The target was a YCII-related domain-containing protein from Lichenibacterium.

Target sequence: MERGGWKFWCRRQERLLCYIVATDDCAEAEKGLRNHDPFAEVLDVERVPDKVFALLDMKPGQVTGWSTMSW

Starting nanobody binder, numbered sequentially: QVQLQESGGGTVQPGGSLKLSCSAAPELAALANAMGWFRQAPGQEREFVAGIRAYGGSTYYADSVKGRFTISRDNAMNAVYLQMNSVKAEDTAVYYCAATVNLFGSRSPEDYDYWGQGTQVTVSS

The two are predicted to dock like this:
């Protein structure tokens, strides 16, 4: 099983959010997301390969995210 | 390292069809929040053709190609396609595949972070 992280699609009110969490275990990744943004509603989750972290210059355990103006 | 690679360009007669492919590196395919196609004719600025959003898979098109071109995605192959039907002389251009990480879609080339090398499409009699 390759190491990696998780991509969370979230909603906060009318905004779509996307979070990448550099944590291999899914339960730990979701916990990290909850600590970072306790108000975001998780809509979906996808596995991402650890090469994503090099593209984003992420450190282990880091959460990074983006949002739209609206859906 | 090459992140996006276009293929499928060539010469096609007016009214004909051609299918373009864009292969994305697995990490970019996983990260990108939208992918799309742009084109550039000689002496012109790069213009938006079609896009597809990662979340929900919705598609959007430039008015000039709507009804003739179809963008699609194959997640297993990390590929995005542009089916070009009923082509016109005006469709002659270099076609570029592009991906945006930070936005959920855009018609502006400035908003796209990754670009392929381009593939030439020539519509001629």
């Amino acid at each position: 099983m390759e190491r990696g992280g998780w991509k969370f699609w979230c909603r906060r009110q009318e905004r779509l959010l996307c979070y990448i969490v550099a944590t291999d275990d899914c339960a730990e990744a979701e916990k990290g997301l909850r600590n970072h943004d306790p108000f975001a509603e998780v809509l979906d989750v996808e596995r991402v390969p650890d090469k994503v972290f090099a593209l984003l210059d992420m450190k282990p355990g880091q959460v990074t995210g983006w949002s739209t103006m609206s859906w | 390292q090459v992140q996006l690679q276009e293929s499928g360009g060539g010469t096609v007669q007016p009214g004909g069809s051609l299918k373009l492919s864009c292969s994305a590196a697995p990490e970019l395919a996983a990260l990108a929040n939208a992918m799309g196609w742009f084109r550039q004719a000689p002496g012109q600025e790069r213009e938006f053709v079609a896009g597809i959003r990662a979340y929900g898979g919705s598609t959007y098109y430039a008015d000039s190609v709507k009804g003739r071109f179809t963008i699609s995605r194959d997640n297993a192959m990390n590929a995005v396609y542009l089916q070009m039907n009923s082509v016109k002389a005006e469709d002659t251009a270099v076609y570029y595949c592009a991906a945006t990480v930070n936005l959920f879609g855009s018609r502006s080339p400035e908003d796209y972070d990754y670009w392929g090398q381009g593939t030439q499409v020539t519509v001629s009699s």

All structures were computed, and every reported effect reflects a model's judgement of the interface rather than a measurement.

## Trial 1

The binder's N33, in CDR1, hydrogen-bonded to target K7 and packed against target W9. With N33->Q, the design ranked worse. No reliable pose emerged; the longer amide may have overshot its partner.

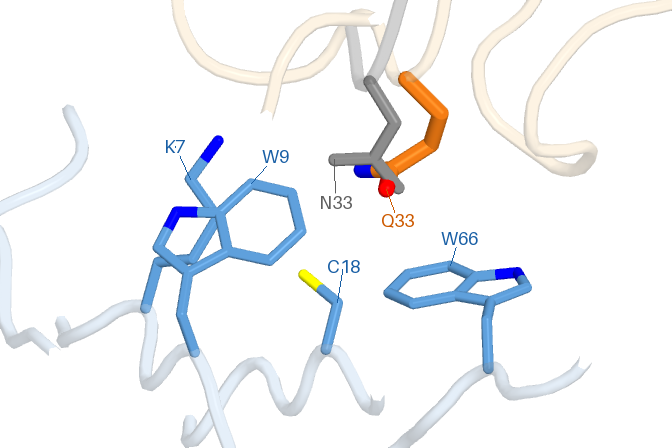
N33->Q near target K7 and W9, with the old side chain gray, the new one orange and target residues blue. Dashes in these pictures mark polar contacts in a single prediction; the description keeps to bonds found in a majority of the models.

## Trial 2

A30->I enlarged a CDR1 residue that touched target V48 and hydrogen-bonded through its backbone to K7. It ranked worse. The model could not place the binder confidently, suggesting little room for a branched side chain.

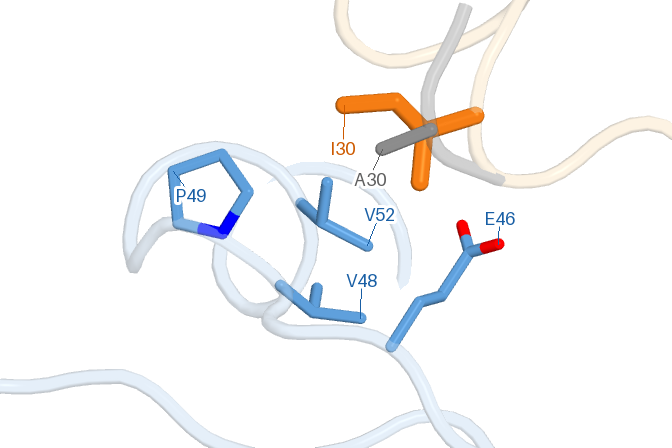
A30->I beside target V48, P49 and V52.

## Trial 3

In A30->K/L31->V/F104->L/Y114->E, binder L31 had packed against target I20, V52, L55 and L56, and F104 against W9, L16, L17, C18, S67 and T68. A30 had touched target V48, while Y114 grazed L55. The variant ranked far worse. Its pose was uncertain, and no single swap could be blamed.

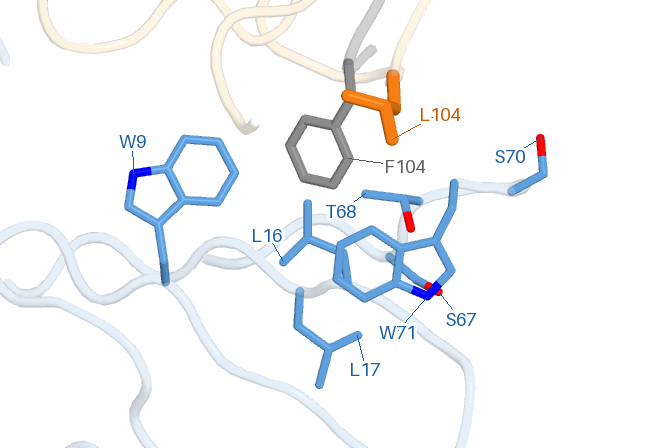
F104->L near target W9, L16 and T68.

## Trial 4

Binder E27, in CDR1, lay against the target's helical K51, V52 and L55. E27->I ranked worse, leaving no dependable pose. Losing a negative charge near K51 may have mattered.

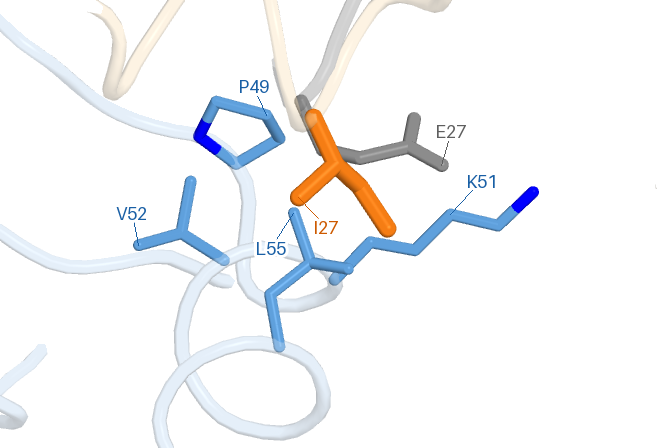
E27->I laid onto the earlier pose, near target K51, V52 and L55.

## Trial 5

E27->D kept the charge beside that helix but shortened the side chain. This ranked far worse, again without a settled pose. Charge alone seemed insufficient; glutamate's reach probably counted too.

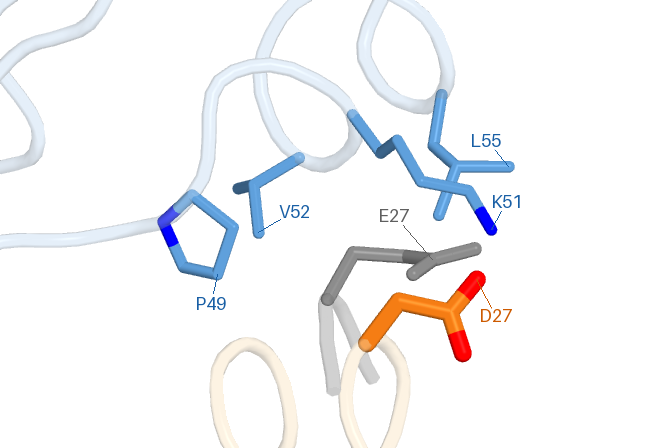
E27->D near target K51, V52 and L55.

## Trial 6

L31->I/I52->M/N102->R/L103->G altered the binder's hydrophobic contact at L31 and the hydrogen bond from N102 to target W66. Binder I52 and L103 had no steady partners.

The combination ranked better and became the parent sequence. I31 retained target I20, V52 and L56, R102 packed against W66, and binder F104 also reached W66. Glycine may have let CDR3 settle against that ring, though no swap was isolated.

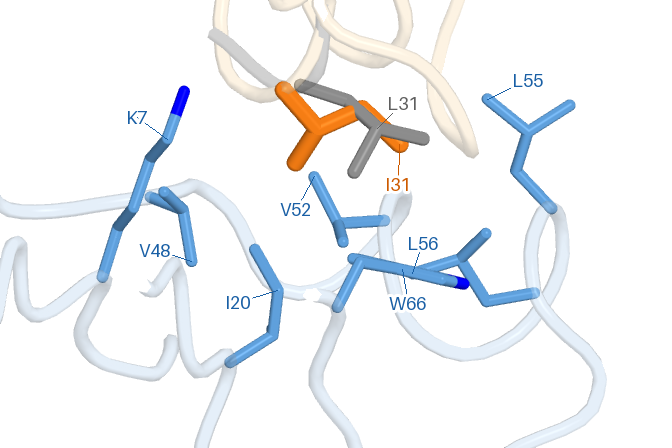
L31->I among target I20, V52, L55 and L56.

## Trial 7

Next came A32->G/Y55->F/R102->S/F104->L. Binder A32 had brushed target K7, Y55 had packed against W9, L16 and L43, and both R102 and F104 had touched W66. The result ranked far worse than the parent sequence. With no trustworthy pose, contacts offered no explanation.

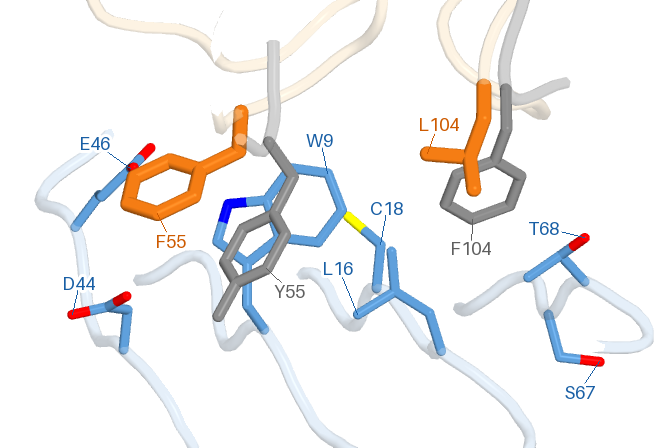
F104->L and Y55->F laid onto the earlier pose, near target W9, L16 and C18.

## Trial 8

R53->L/A54->I/Y55->F/F104->L paired two of those swaps with changes in CDR2, where binder R53 had no steady contact and A54 only skimmed target W9. It ranked far better and became the parent sequence.

L53 packed against target L16 and M69, F55 kept the tyrosine's partners, and I54 made no steady contact. L104 touched target W9, L16, S67 and M69, with backbone hydrogen bonds to T68 and W71. Binder A34 and framework F48 also met W71, and A32's backbone bonded to K7.

A broader nonpolar surface engaging the target's tail probably helped. Since Y55->F/F104->L also appeared in trial 7, its value evidently depended on the accompanying swaps.

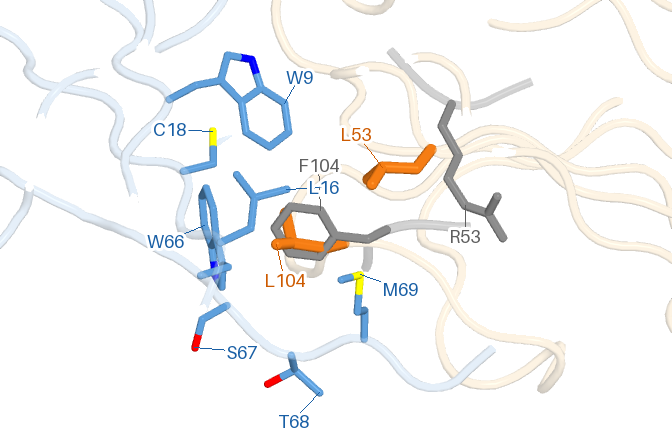
F104->L and R53->L near target W9, L16, T68 and M69.

## Trial 9

D111->E lengthened a CDR3 residue with no steady target contact. The design ranked about the same, and the parent sequence stayed. E111 likewise found no partner, and new hydrogen bonds from binder S106 to target S70 brought no evident benefit.

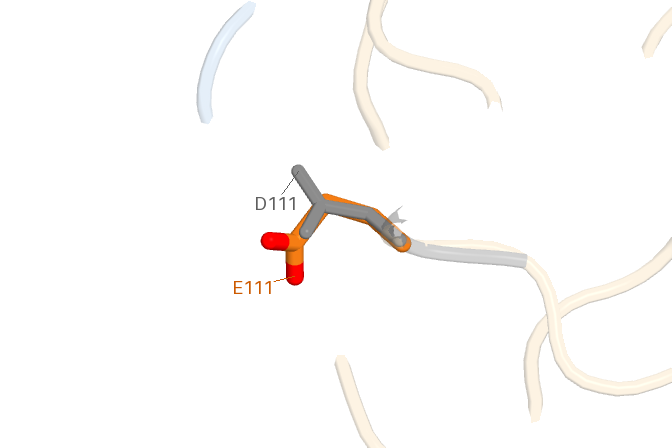
D111->E, with no target residue close enough to draw.

## Trial 10

I31->L/M52->I/L53->N/R102->N restored three starting residues and made position 53 polar. Binder I31 had touched the target helix, M52 had grazed W71, L53 had covered L16 and M69, and R102 had bonded to L55's backbone. The variant ranked far worse and lacked a credible pose. Asparagine plausibly suited the nonpolar patch poorly, but the reversions could also have contributed.

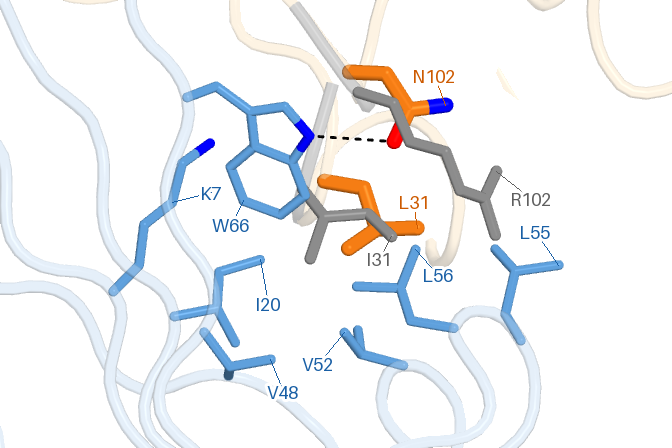
I31->L and R102->N near target V52, L55, L56 and W66.

## Trial 11

L53->I/R102->K/R107->H/Y112->K changed binder L53 and R102 again, along with R107, which hydrogen-bonded to target S70 and W71, and Y112, which brushed W71. It ranked far worse. I53 touched target W71 instead of L16 and M69, while K102 and H107 kept packing but lost the arginines' hydrogen bonds. Either change might have loosened the predicted interface.

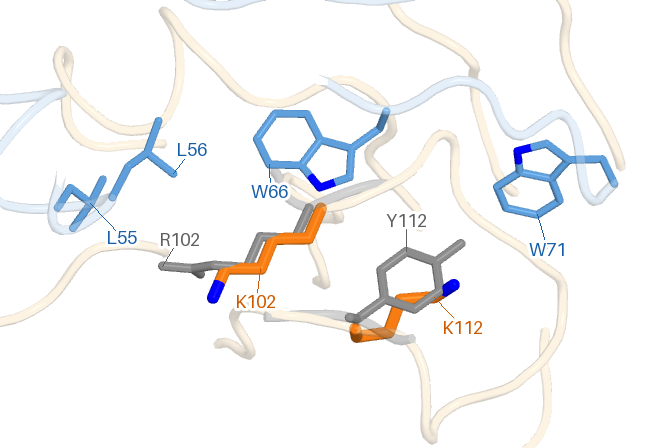
R102->K and Y112->K near target L55, W66 and W71.

## Trial 12

G103->S/L104->D/S106->G/R107->K reworked CDR3, where G103 skimmed target W66 and T68, L104 packed against W9 and L16, and S106 and R107 met S70. The new loop ranked far worse. D104 touched target T68 and M69 but left W9 and L16, and G106 and K107 had no steady contacts. A carboxylate was probably a poor match for that hydrophobic surface.

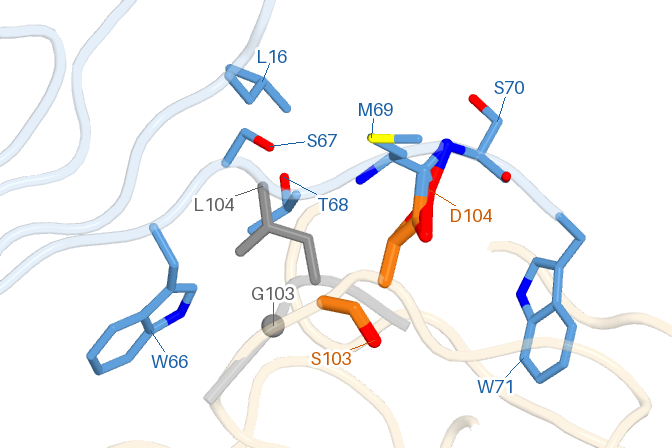
L104->D and G103->S near target L16, T68 and M69.

## Trial 13

Binder T100, in CDR3, had no steady target contact. T100->I ranked better and was carried forward as the parent sequence. I100 also lacked a partner, although binder S106 exchanged packing for a hydrogen bond with target S70. A similar bond had not helped in trial 9, so contacts did not explain the gain; isoleucine may have steadied the loop internally.

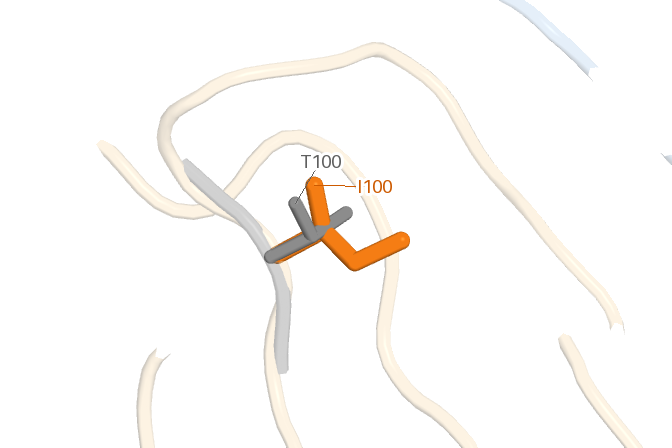
T100->I, with no target residue within drawing range.

## Trial 14

Before L28->G/G51->L/L53->M/G105->D, binder L28 and G51 had lightly touched target L55 and W71, respectively. L53 had packed against L16, and G105 had shared a backbone hydrogen bond with S70. The set ranked far worse. L51 and D105 met target W71, but M53 moved to T68 and binder I31 lost L55 and L56. The new contacts apparently could not replace the established hydrophobic packing.

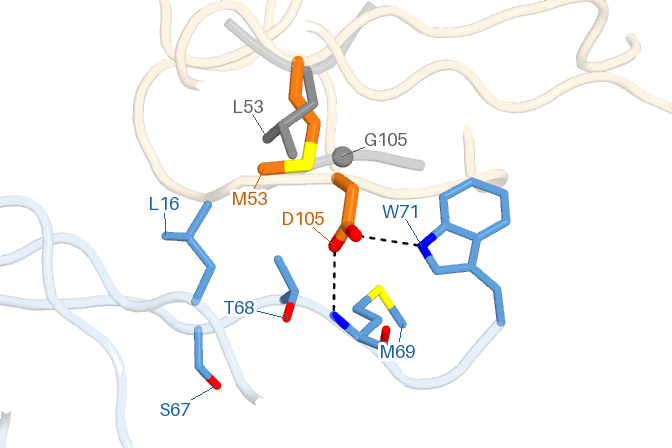
G105->D and L53->M near target L16, T68, M69 and W71.

## Trial 15

G51->N/L53->M/L104->I/G105->N revisited three of those sites and binder L104, which held a backbone hydrogen bond to target T68. This one ranked worse. I104 still packed against target W9 and L16 but lost that bond, N51 and N105 had no steady partners, and M53 only grazed L16. The loop may have needed leucine's shape or glycine's flexibility to pair with the tail.

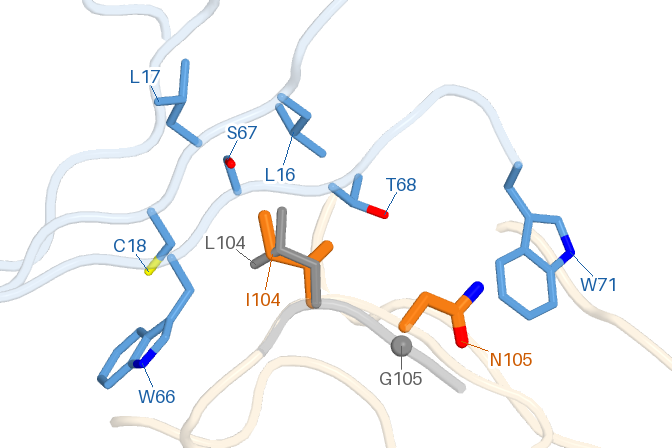
L104->I and G105->N near target L16, W66 and T68.

## Trial 16

L53->F/Y60->K/L104->M/G105->D replaced both binder leucines on target L16, the CDR2 tyrosine on W71 and the glycine bonded to S70. It ranked worse than the parent sequence. F53 and M104 packed against target W9 and L16, but K60 and D105 made no steady contact, and the backbone bonds to T68 and S70 disappeared. Again, a weaker predicted hold on the tail was a plausible cause.

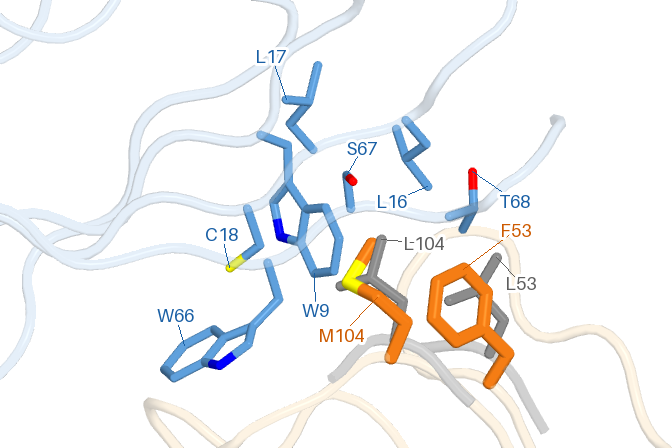
L104->M and L53->F near target W9, L16 and C18.

## Trial 17

In A34->S/Y60->N/R102->P/L104->H, binder A34 and Y60 had packed against target W71, R102 against W66, and L104 against W9 and L16. The design ranked far worse. Its pose shifted: H104 and N60 met target W71, P102 only brushed W66, and binder A32 and N33 lost their bonds to K7. Removing the leucine anchor may have let the binder slide.

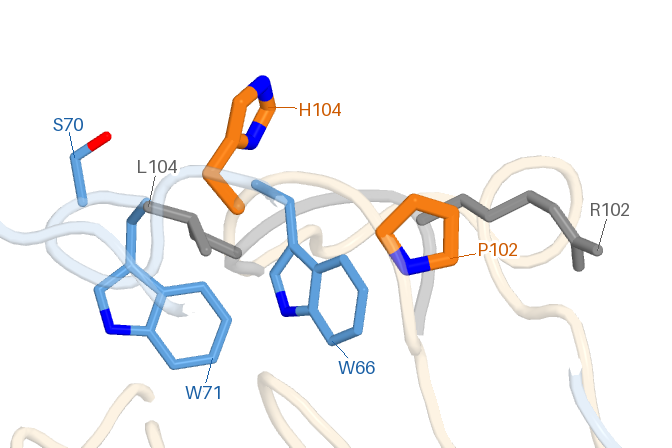
L104->H and R102->P near target W66, S70 and W71, with the old binder laid onto the new pose.

## Trial 18

G51->L/Y60->R/L104->D/S106->Y changed binder G51 and Y60 beside target W71, L104 on W9 and L16, and S106, which bonded to S70. It too ranked far worse. In a displaced pose, L51, R60 and Y106 packed against target W71, while D104 hardly touched the target. As in trial 12, a charge at 104 seemed unwelcome.

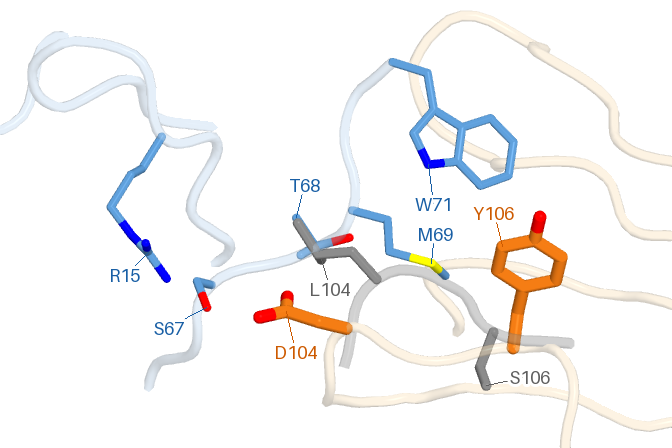
L104->D and S106->Y near target T68, M69 and W71, with the old binder laid onto the new pose.

## Trial 19

E27->M/A30->T/R102->S/S106->R replaced binder residues touching target L55, V48, W66 and S70, respectively. The variant ranked far worse, and no convincing pose was found. That echoed the earlier sensitivity of positions 27 and 30, without singling out either.

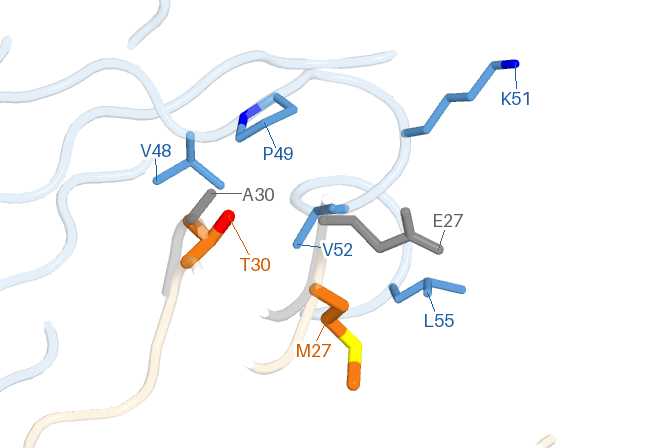
A30->T and E27->M near target V48, K51 and L55.

## What the predictions favored

The best design came from trial 13 and ranked far better than the start, with a confidently predicted interface. It carried L31->I/I52->M/R53->L/A54->I/Y55->F/T100->I/N102->R/L103->G/F104->L.

Final sequence: QVQLQESGGGTVQPGGSLKLSCSAAPELAAIANAMGWFRQAPGQEREFVAGMLIFGGSTYYADSVKGRFTISRDNAMNAVYLQMNSVKAEDTAVYYCAAIVRGLGSRSPEDYDYWGQGTQVTVSS

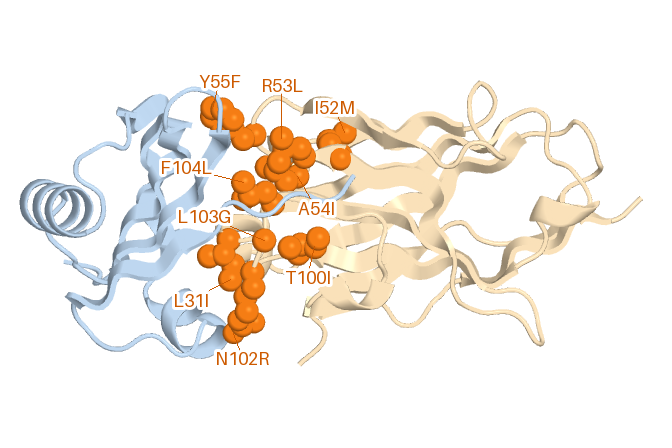
The final complex, with the target pale blue, the binder pale orange and side chains differing from the start as orange spheres.

The predictions favored hydrophobic side chains at binder 53, 55 and 104 over target W9 and L16, and at 31 against V52, L55 and L56. In CDR1 they favored glutamate at 27, a small alanine at 30 and asparagine at 33, with the latter two and A32 hydrogen-bonding to target K7. Isoleucine at 100 helped without steady contact.

In the best model, binder R102 bridged target L55 and W66. Binder L104, G105, S106 and R107 hydrogen-bonded along the target's tail, largely through backbone atoms, while A34, F48 and Y60 packed around W71.

The predictions argued against polar or charged residues at 104, replacing G105, and trading contacts with target K7, W9 or L16 for more packing on W71. Those cautions came from combined swaps, so they were less certain than the single-swap results at 27, 30, 33 and 100.